# A nanobody against a Synechococcus Orf172 domain protein

The target was the bacteriophage T5 Orf172 DNA-binding domain-containing protein from Synechococcus.

Target sequence: MDLNGILLSPQLIKDHLQELMKPGKPYKREELIDLVKERHLQAGGILAQASIISQFKKGLQMMKNNGDIENPLPRYWRIPPNELIEEPAEHEDEPVKEPAEPKVELTVGDGAEKVYGWYYPAYRKLSISEGKNRFPIKVGCTTRNAEQRVQESCGTAPEQPVLGFVAHVDESAIWERFIHSSLTLDGWKRYNSNGNEWFDTSLEELHKIVSLKLAEIERAKKARIADSPPSDNDG

Starting nanobody, numbered sequentially along the chain: QVQLVESGGGLVQAGGSLRLSCAASGFTYPPNFMAWYRQAPGKEREWVAAIDSFLNITKYADSVKGRFTISRDNAKNTVYLQMNSLKPEDTAVYYCYVSSLGEYWGQGTQVTVSA

Predicted structure:
């Protein structure tokens, strides 16, 4: 197919994915982005000035809405298998599953880094027994796997920690400071705890803090884009 | 808009039973933590029972343990409080509480237990 000079668009992303993806095989979004870019450029197409990630998300959502693609695991995408009926004697009863990331109670955002909240179940259960949904939660950030960082942080505690909240953000250290400051100003910081990152909060409060600020950031980005004048004057 | 609608209150004789309901709507995510509180005239609001659907736990204040049962219908986002063996000291306005993207309180339903 000759795409001479045609900009990559969500519809073209869909078309490329249908040609590239093998039914039944899961792919990471980043892998698909690279494959689509390569295929589009090789066909003579050009890439848009706008973020390819945004257009890619639109293309994936279009396909998902139509039933053409599924999201079987976080950040993994798959064209539904189009299996023919196999010989009766060789049917698989159960699929072989890869180990999954632990389920996190609340998540938000789509950035490359993470801010997370983790806790010890005993403290949460105690708070519930007092009619409360606030309990000691440690708020940290990482550019890597949040579950691994929680395990590294828990020390020799007699109970396994639970990762309860993950925000996927860019600039996770700034986001961590924002959350810490917000909770501290509201009076929820714990003093005399191990470290300065423990707060008497809820998973829902953490989600709210991040969600509201993400919405503010998106609104501000739209305002800056709307205020970007054309570079040329009428001559 | 988030709404909590309580129902099921009323007048009952000591030893009787009532079942309170609280229908929750307007949440972006189904809330995991739901609870009942109560407030008798001239007293501070006190916790009665809580349910956490993620942990699959129920908890009760000592004063109601064994007599009250909290439960939830996740499909309807409705929490229930089954109150058995009611005593005059259970007389109060009962409030539904939901913790989600905020803290939300119902308007309350009156429970009156006569001697």
């Amino acid at each position: 197919m000759d795409l001479n000079g045609i900009l990559l668009s969500p519809q073209l992303i869909k078309d490329h994915l249908q040609e590239l993806m093998k039914p039944g095989k899961p792919y990471k979004r980043e892998e698909l982005i690279d494959l689509v870019k390569e295929r589009h450029l090789q066909a003579g197409g050009i890439l848009a000035q706008a973020s390819i990630i945004s257009q890619f998300k639109k293309g994936l959502q279009m396909m998902k809405n139509n039933g053409d693609i599924e999201n079987p695991l976080p950040r993994y995408w798959r064209i539904p298998p189009n299996e023919l009926i196999e010989e009766p004697a060789e049917h698989e009863d159960e699929p072989v599953k890869e180990p999954a990331e632990p389920k996190v109670e609340l998540t938000v955002g789509d950035g490359a880094e993470k801010v997370y909240g983790w806790y010890y179940p005993a403290y949460r259960k105690l708070s519930i027994s007092e009619g409360k949904n606030r309990f000691p939660i440690k708020v940290g950030c990482t550019t890597r796997n949040a579950e691994q960082r929680v395990q590294e942080s828990c020390g020799t505690a007699p109970e396994q920690p639970v990762l309860g909240f993950v925000a996927h953000v860019d600039e996770s250290a700034i986001w961590e400071r924002f959350i810490h400051s917000s909770l501290t100003l509201d009076g929820w910081k714990r003093y005399n705890s191990n470290g300065n990152e423990w707060f008497d909060t809820s998973l829902e409060e953490l989600h709210k803090i991040v969600s509201l600020k993400l919405a503010e950031i998106e609104r501000a980005k739209k305002a800056r884009i709307a205020d970007s004048p054309p570079s040329d004057n009428d001559g | 808009q988030v709404q909590l609608v309580e129902s099921g209150g009323g007048l009952v004789q000591a030893g009787g039973s009532l079942r309170l309901s609280c229908a929750a709507s307007g949440f972006t995510y189904p809330p995991n933590f739901m609870a009942w509180y109560r407030q008798a005239p001239g007293k501070e609001r006190e916790w009665v029972a809580a349910i956490d659907s993620f942990l699959n736990i129920t908890k009760y204040a000592d004063s109601v343990k064994g007599r009250f049962t909290i439960s939830r219908d996740n499909a309807k986002n409705t929490v229930y409080l089954q109150m058995n063996s009611l005593k005059p000291e259970d007389t109060a306005v009962y409030y539904c509480y939901v913790s989600s993207l905020g803290e939300y309180w119902g308007q309350g339903t009156q429970v009156t237990v006569s001697a």

However plausible they seem, all structures and binding effects described here were computed, and none was measured.

## The CDR loops and the target's R124 helix

The first mutant carried N32F in the binder's CDR1, where asparagine had formed a hydrogen bond with target E105. It underperformed the starting design in silico and could not be placed reliably on the target. A phenyl ring cannot make that bond and may have been too bulky here. The starting design remained the template, the best design so far and the basis for the next mutant.

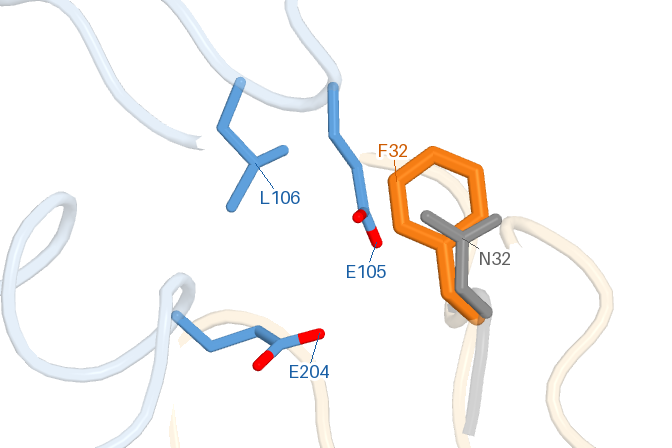
N32F is overlaid on the template's pose near target E105, L106 and E204, with the old side chain gray, the new one orange and target residues blue. Only one of the repeated predictions is pictured each time, with dashes for its possible hydrogen bonds; the discussion ignores those that don't recur across predictions.

In CDR2, L55F replaced a leucine that had rested against target R124. By the model, this mutant was less likely to bind. No dependable pose emerged, but a rigid ring may have fitted less easily than leucine along the arginine's hydrocarbon stem.

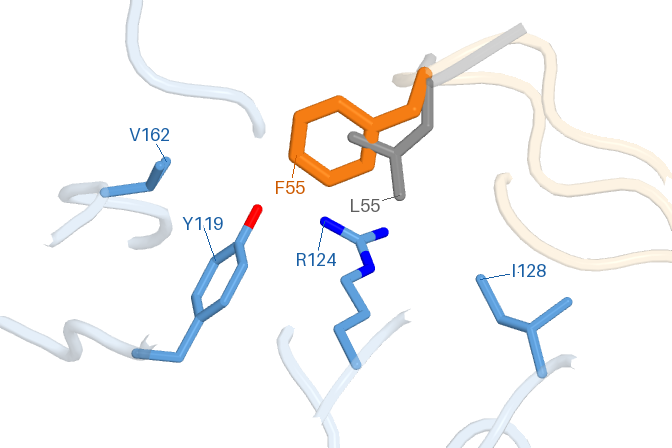
L55F is superimposed on the template's pose beside target Y119, R124, I128 and V162.

L55Y/L101K changed the same leucine along with a CDR3 leucine that had touched target H207 and K208. The pair underperformed in silico, and its placement was uncertain. Tyrosine may have crowded position 55, or the new lysine may have been repelled by target K208, but the two effects could not be separated.

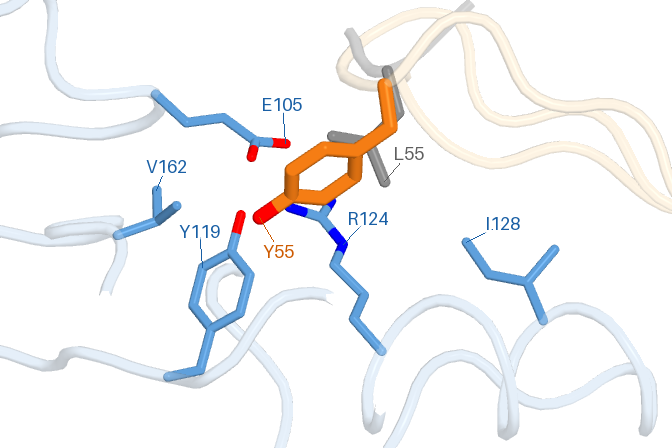
L55Y is laid onto the template's pose among target E105, Y119, R124 and I128.

F33Y added a hydroxyl to a CDR1 ring that had nestled against target I128, K132 and N133. The model rated the mutant less likely to bind and found no convincing arrangement for it. Burying a hydroxyl without a hydrogen-bond partner is costly, which may have been the difficulty.

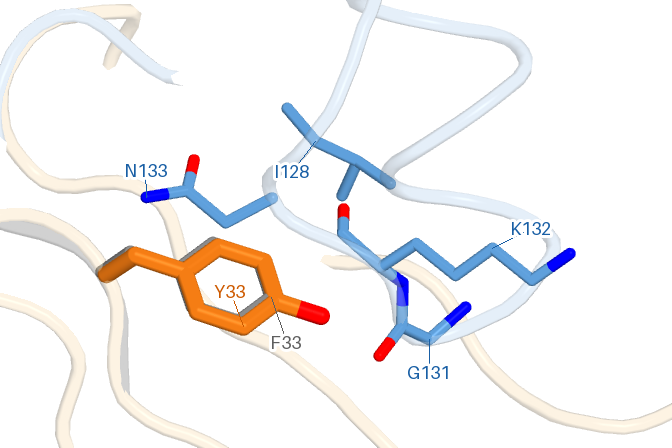
F33Y is overlaid on the template's pose beside target I128, G131, K132 and N133.

The CDR2 swap I57Y replaced an isoleucine that had leaned on target K125. This mutant outperformed the template in silico and took its place. The binder's pose shifted, and the tyrosine touched both K125 and I128, about a turn apart on the target helix. Its broad ring probably covered more of their nonpolar surface.

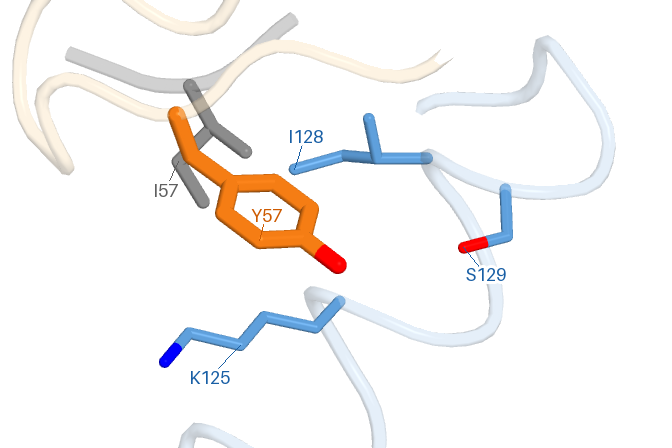
I57Y is shown with target K125, I128 and S129.

## The surface around target E105, E204 and K208

With Y57 in place, Y29L exchanged a CDR1 tyrosine that had contacted target H207. By the model, the mutant was more likely to bind, and it became the template. The leucine settled against target L106 and E204, while binder L101 gained a backbone hydrogen bond with target K208. A smaller hydrophobic side chain may have let both loops seat more comfortably.

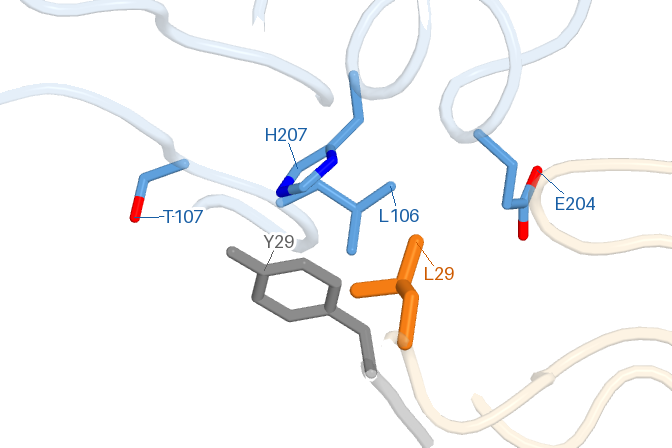
Y29L appears beside target L106, T107, E204 and H207.

F54P put proline into CDR2, where phenylalanine had lain against target E105. It underperformed by a wide margin in silico and yielded no trustworthy pose. Proline has little reach and restricts the backbone, so it may have both removed a contact and distorted the loop.

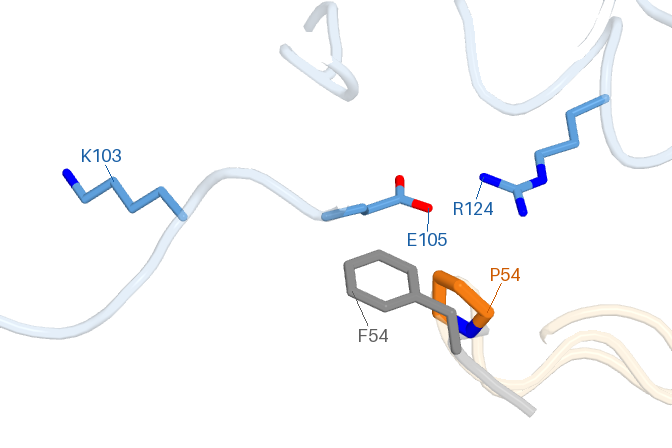
F54P is shown near target K103, E105 and R124.

L101H altered the CDR3 leucine that now met target K208 through both packing and a backbone hydrogen bond. Binding was far less likely, by the model. The new contacts could not be assigned, although the flatter, more polar histidine was plausibly a poor partner for the lysine's hydrocarbon stem.

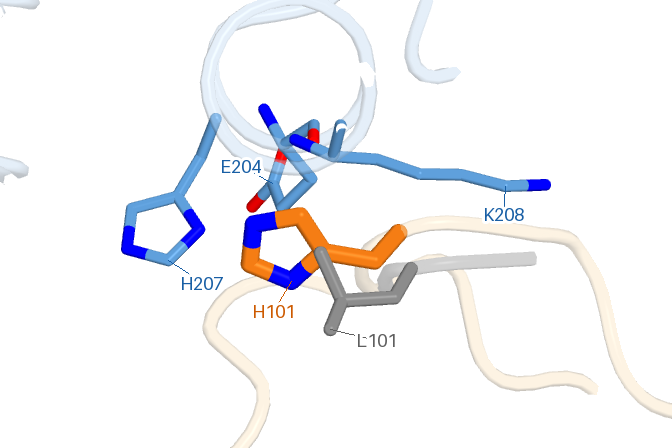
L101H is superimposed on the template's pose near target E204, H207 and K208.

F54L returned to the binder ring beside target E105, this time substituting leucine. In silico, the mutant underperformed heavily. Without a reliable pose, contacts could not explain the loss, but hydrophobic character alone seemed insufficient at this position.

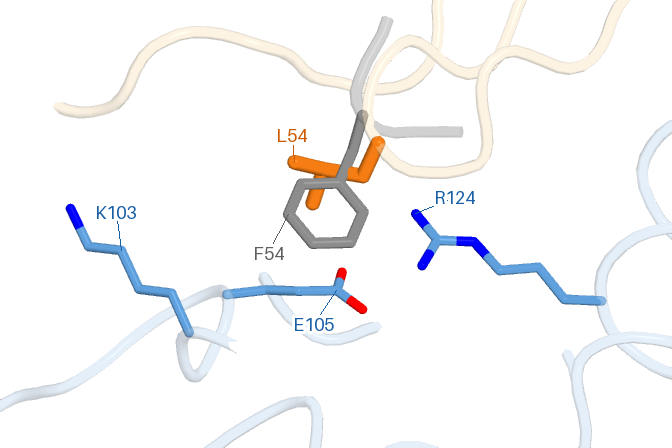
F54L appears with target K103, E105 and R124.

F54R/K59G combined two CDR2 swaps, replacing the phenylalanine on target E105 and a lysine that had touched target S129. It greatly outperformed the template in silico, and both swaps were carried forward. Binder R54 still lay against E105 and formed salt bridges with target E105 and E204, while G59 only grazed target I128 and S129.

There were apparent costs. The arginine sat near the like charge of target R124, binder N32 lost its hydrogen bond to E105, and target G131 lost both its packing with binder F33 and its backbone hydrogen bond with binder Y37. Charge pairing at 54 and extra room at 59 may have outweighed these losses, but this mutant could not apportion the credit.

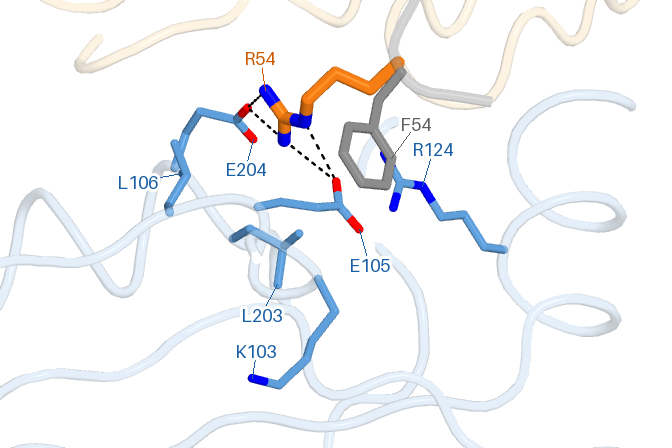
F54R is shown among target K103, E105, L106, R124, L203 and E204.

## The target's helix end and loop, I128 to N133

On the new template, F33L removed the binder ring lying against target I128, K132 and N133. The model judged this mutant much less likely to bind. Leucine reached only N133, and binder S99 lost its hydrogen bond to that residue. Taken with F33Y, this suggested a site suited to a full aromatic ring with no polar tip.

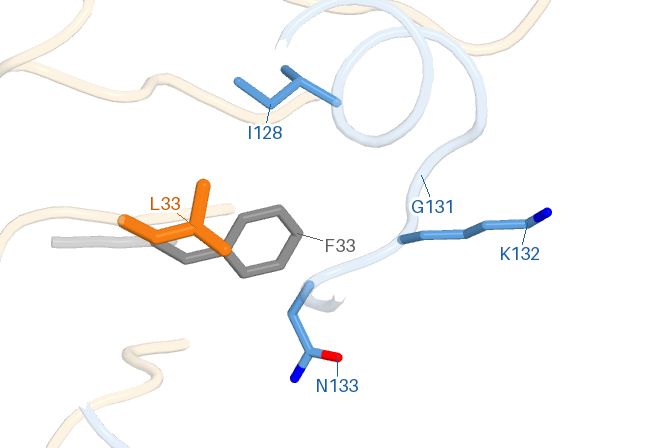
F33L appears beside target I128, G131, K132 and N133.

G59V added a branched side chain where the binder's glycine had scarcely reached target I128 and S129. The mutant underperformed sharply in silico. Valine packed against both residues and binder S99 gained packing with target N133, but framework W47 lost contact with target E130. The added bulk may have nudged the framework away from the helix, a reminder that new contacts can come at a neighbour's expense.

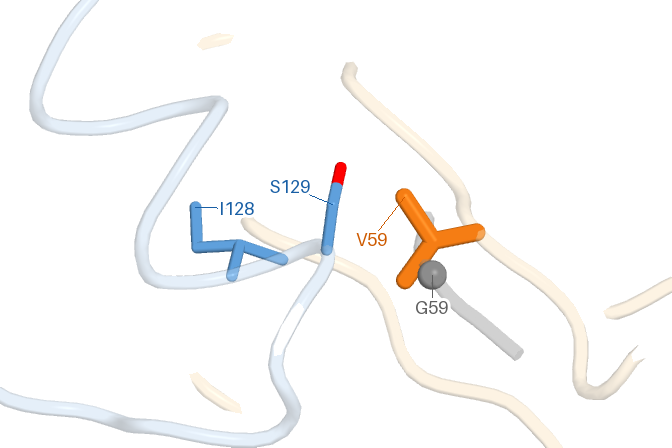
G59V is shown with target I128 and S129.

N32S/A50E changed two lightly engaged binder residues: N32 had brushed target R124 and E204, and A50 had brushed target I128 and G131. By the model, the pair was far less likely to bind, and no clear pose was found. Glutamate may have forced a charge into a tight space, although the serine could also have contributed.

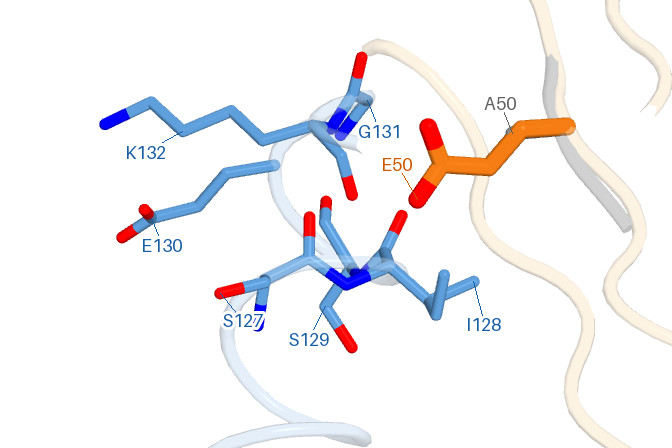
A50E is laid onto the template's pose alongside target residues S127 through K132.

## The target's acidic pair and its surroundings

R54L replaced the binder arginine that had bridged target E105 and E204. This mutant strongly underperformed the template in silico. Leucine still touched E105, but the salt bridges vanished. Binder N32 gained packing and a hydrogen bond with target E204, and binder F33 regained target G131, without making up the difference. As a single swap, it pointed to the value of arginine's charge and reach.

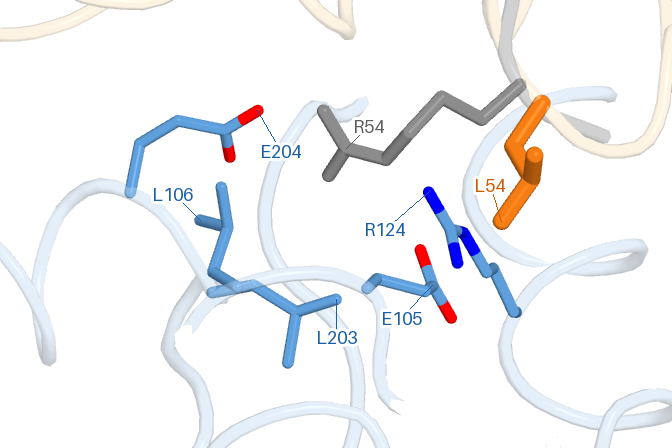
R54L appears among target E105, L106, R124, L203 and E204.

L29I/G59H altered the CDR1 leucine, which in this template touched target L106 and H207, and the glycine close to target I128 and S129. The model found binding much less likely. Isoleucine kept only L106, while histidine pressed against I128 and S129. As with G59V, binder S99 gained packing with target N133 and binder W47 lost target E130. The repeated pattern suggested crowding at 59, though altered branching at 29 may have mattered too.

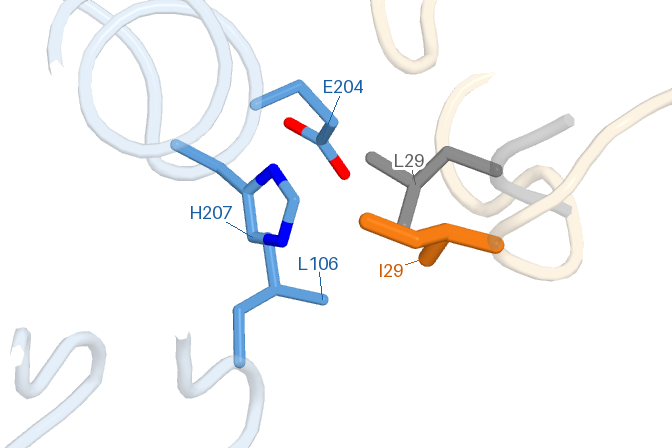
L29I is shown beside target L106, E204 and H207.

R54F/Y57D restored phenylalanine in place of the arginine paired with target E105 and E204, and replaced the tyrosine spanning target K125 and I128. In silico it underperformed by a large margin. F54 touched target E105 and R124 without salt bridges, D57 reached only K125, and binder L55 lost R124. Binder N32 gained a hydrogen bond to target E204, and binder F33 regained target G131. Lost charge pairing and thinner coverage of the helix were both plausible causes.

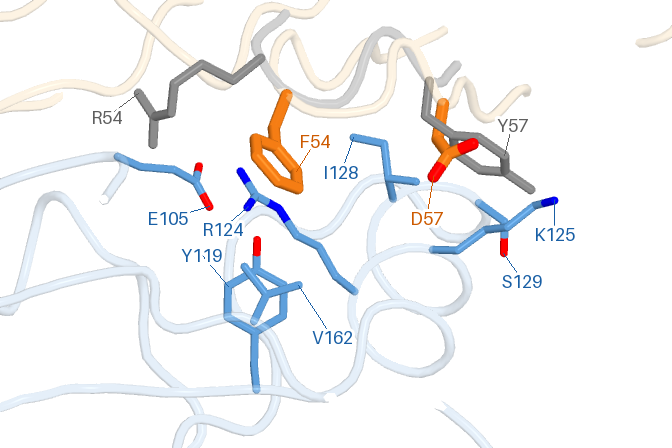
R54F/Y57D is shown with target residues including E105, R124, K125 and I128.

R54I placed isoleucine where the binder's arginine had engaged target E105 and E204. By the model, this mutant was far less likely to bind. Isoleucine kept contact with E105, and again binder N32 bonded to target E204 while binder F33 met target G131. As with leucine, these adjustments apparently could not replace the salt bridges.

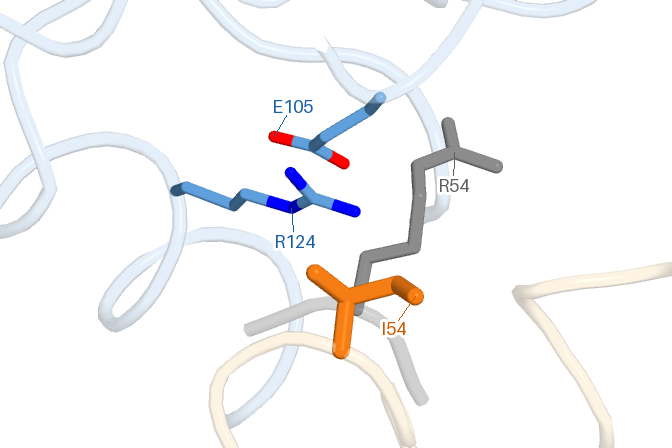
R54I appears near target E105 and R124, with the template laid onto the mutant's pose.

## The interface as a whole

The best design overall carried Y29L/F54R/I57Y/K59G. It far outperformed the starting nanobody in silico, and its interface was predicted with confidence.

Final sequence: QVQLVESGGGLVQAGGSLRLSCAASGFTLPPNFMAWYRQAPGKEREWVAAIDSRLNYTGYADSVKGRFTISRDNAKNTVYLQMNSLKPEDTAVYYCYVSSLGEYWGQGTQVTVSA

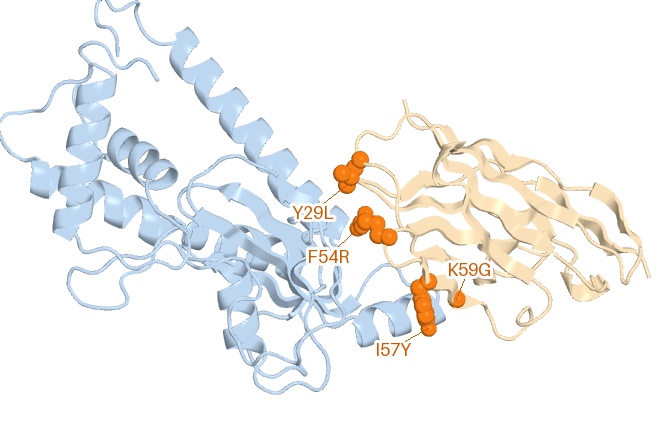
The final complex is shown with the target pale blue, the binder pale orange and the side chains that differ from the start as orange spheres.

The predictions favored a binder with a long, positively charged side chain at 54, where arginine paired with target E105 and E204. Along the target helix and the loop after it, they favored tyrosine at 57 across K125 and I128, leucine at 55 against R124 and K125, and phenylalanine at 33 against I128, K132 and N133. Leucines were preferred at 29, against target L106 and H207, and at 101, against target K208.

Glycine at 59 seemed to leave room for binder W47 to lie along target S129, E130 and G131. Binder D52 added a salt bridge to target R124, and binder S99 a hydrogen bond to target N133, although W47, D52 and S99 were never varied.

The predictions argued against proline or aliphatic residues at 54, aromatic rings at 32 or 55, a smaller or hydroxyl-bearing side chain at 33, polar residues at 101, and added bulk at 59. Overall, they favored positive charge at the target's acidic pair and well-fitted hydrophobic packing around it, with space left where the framework met the helix.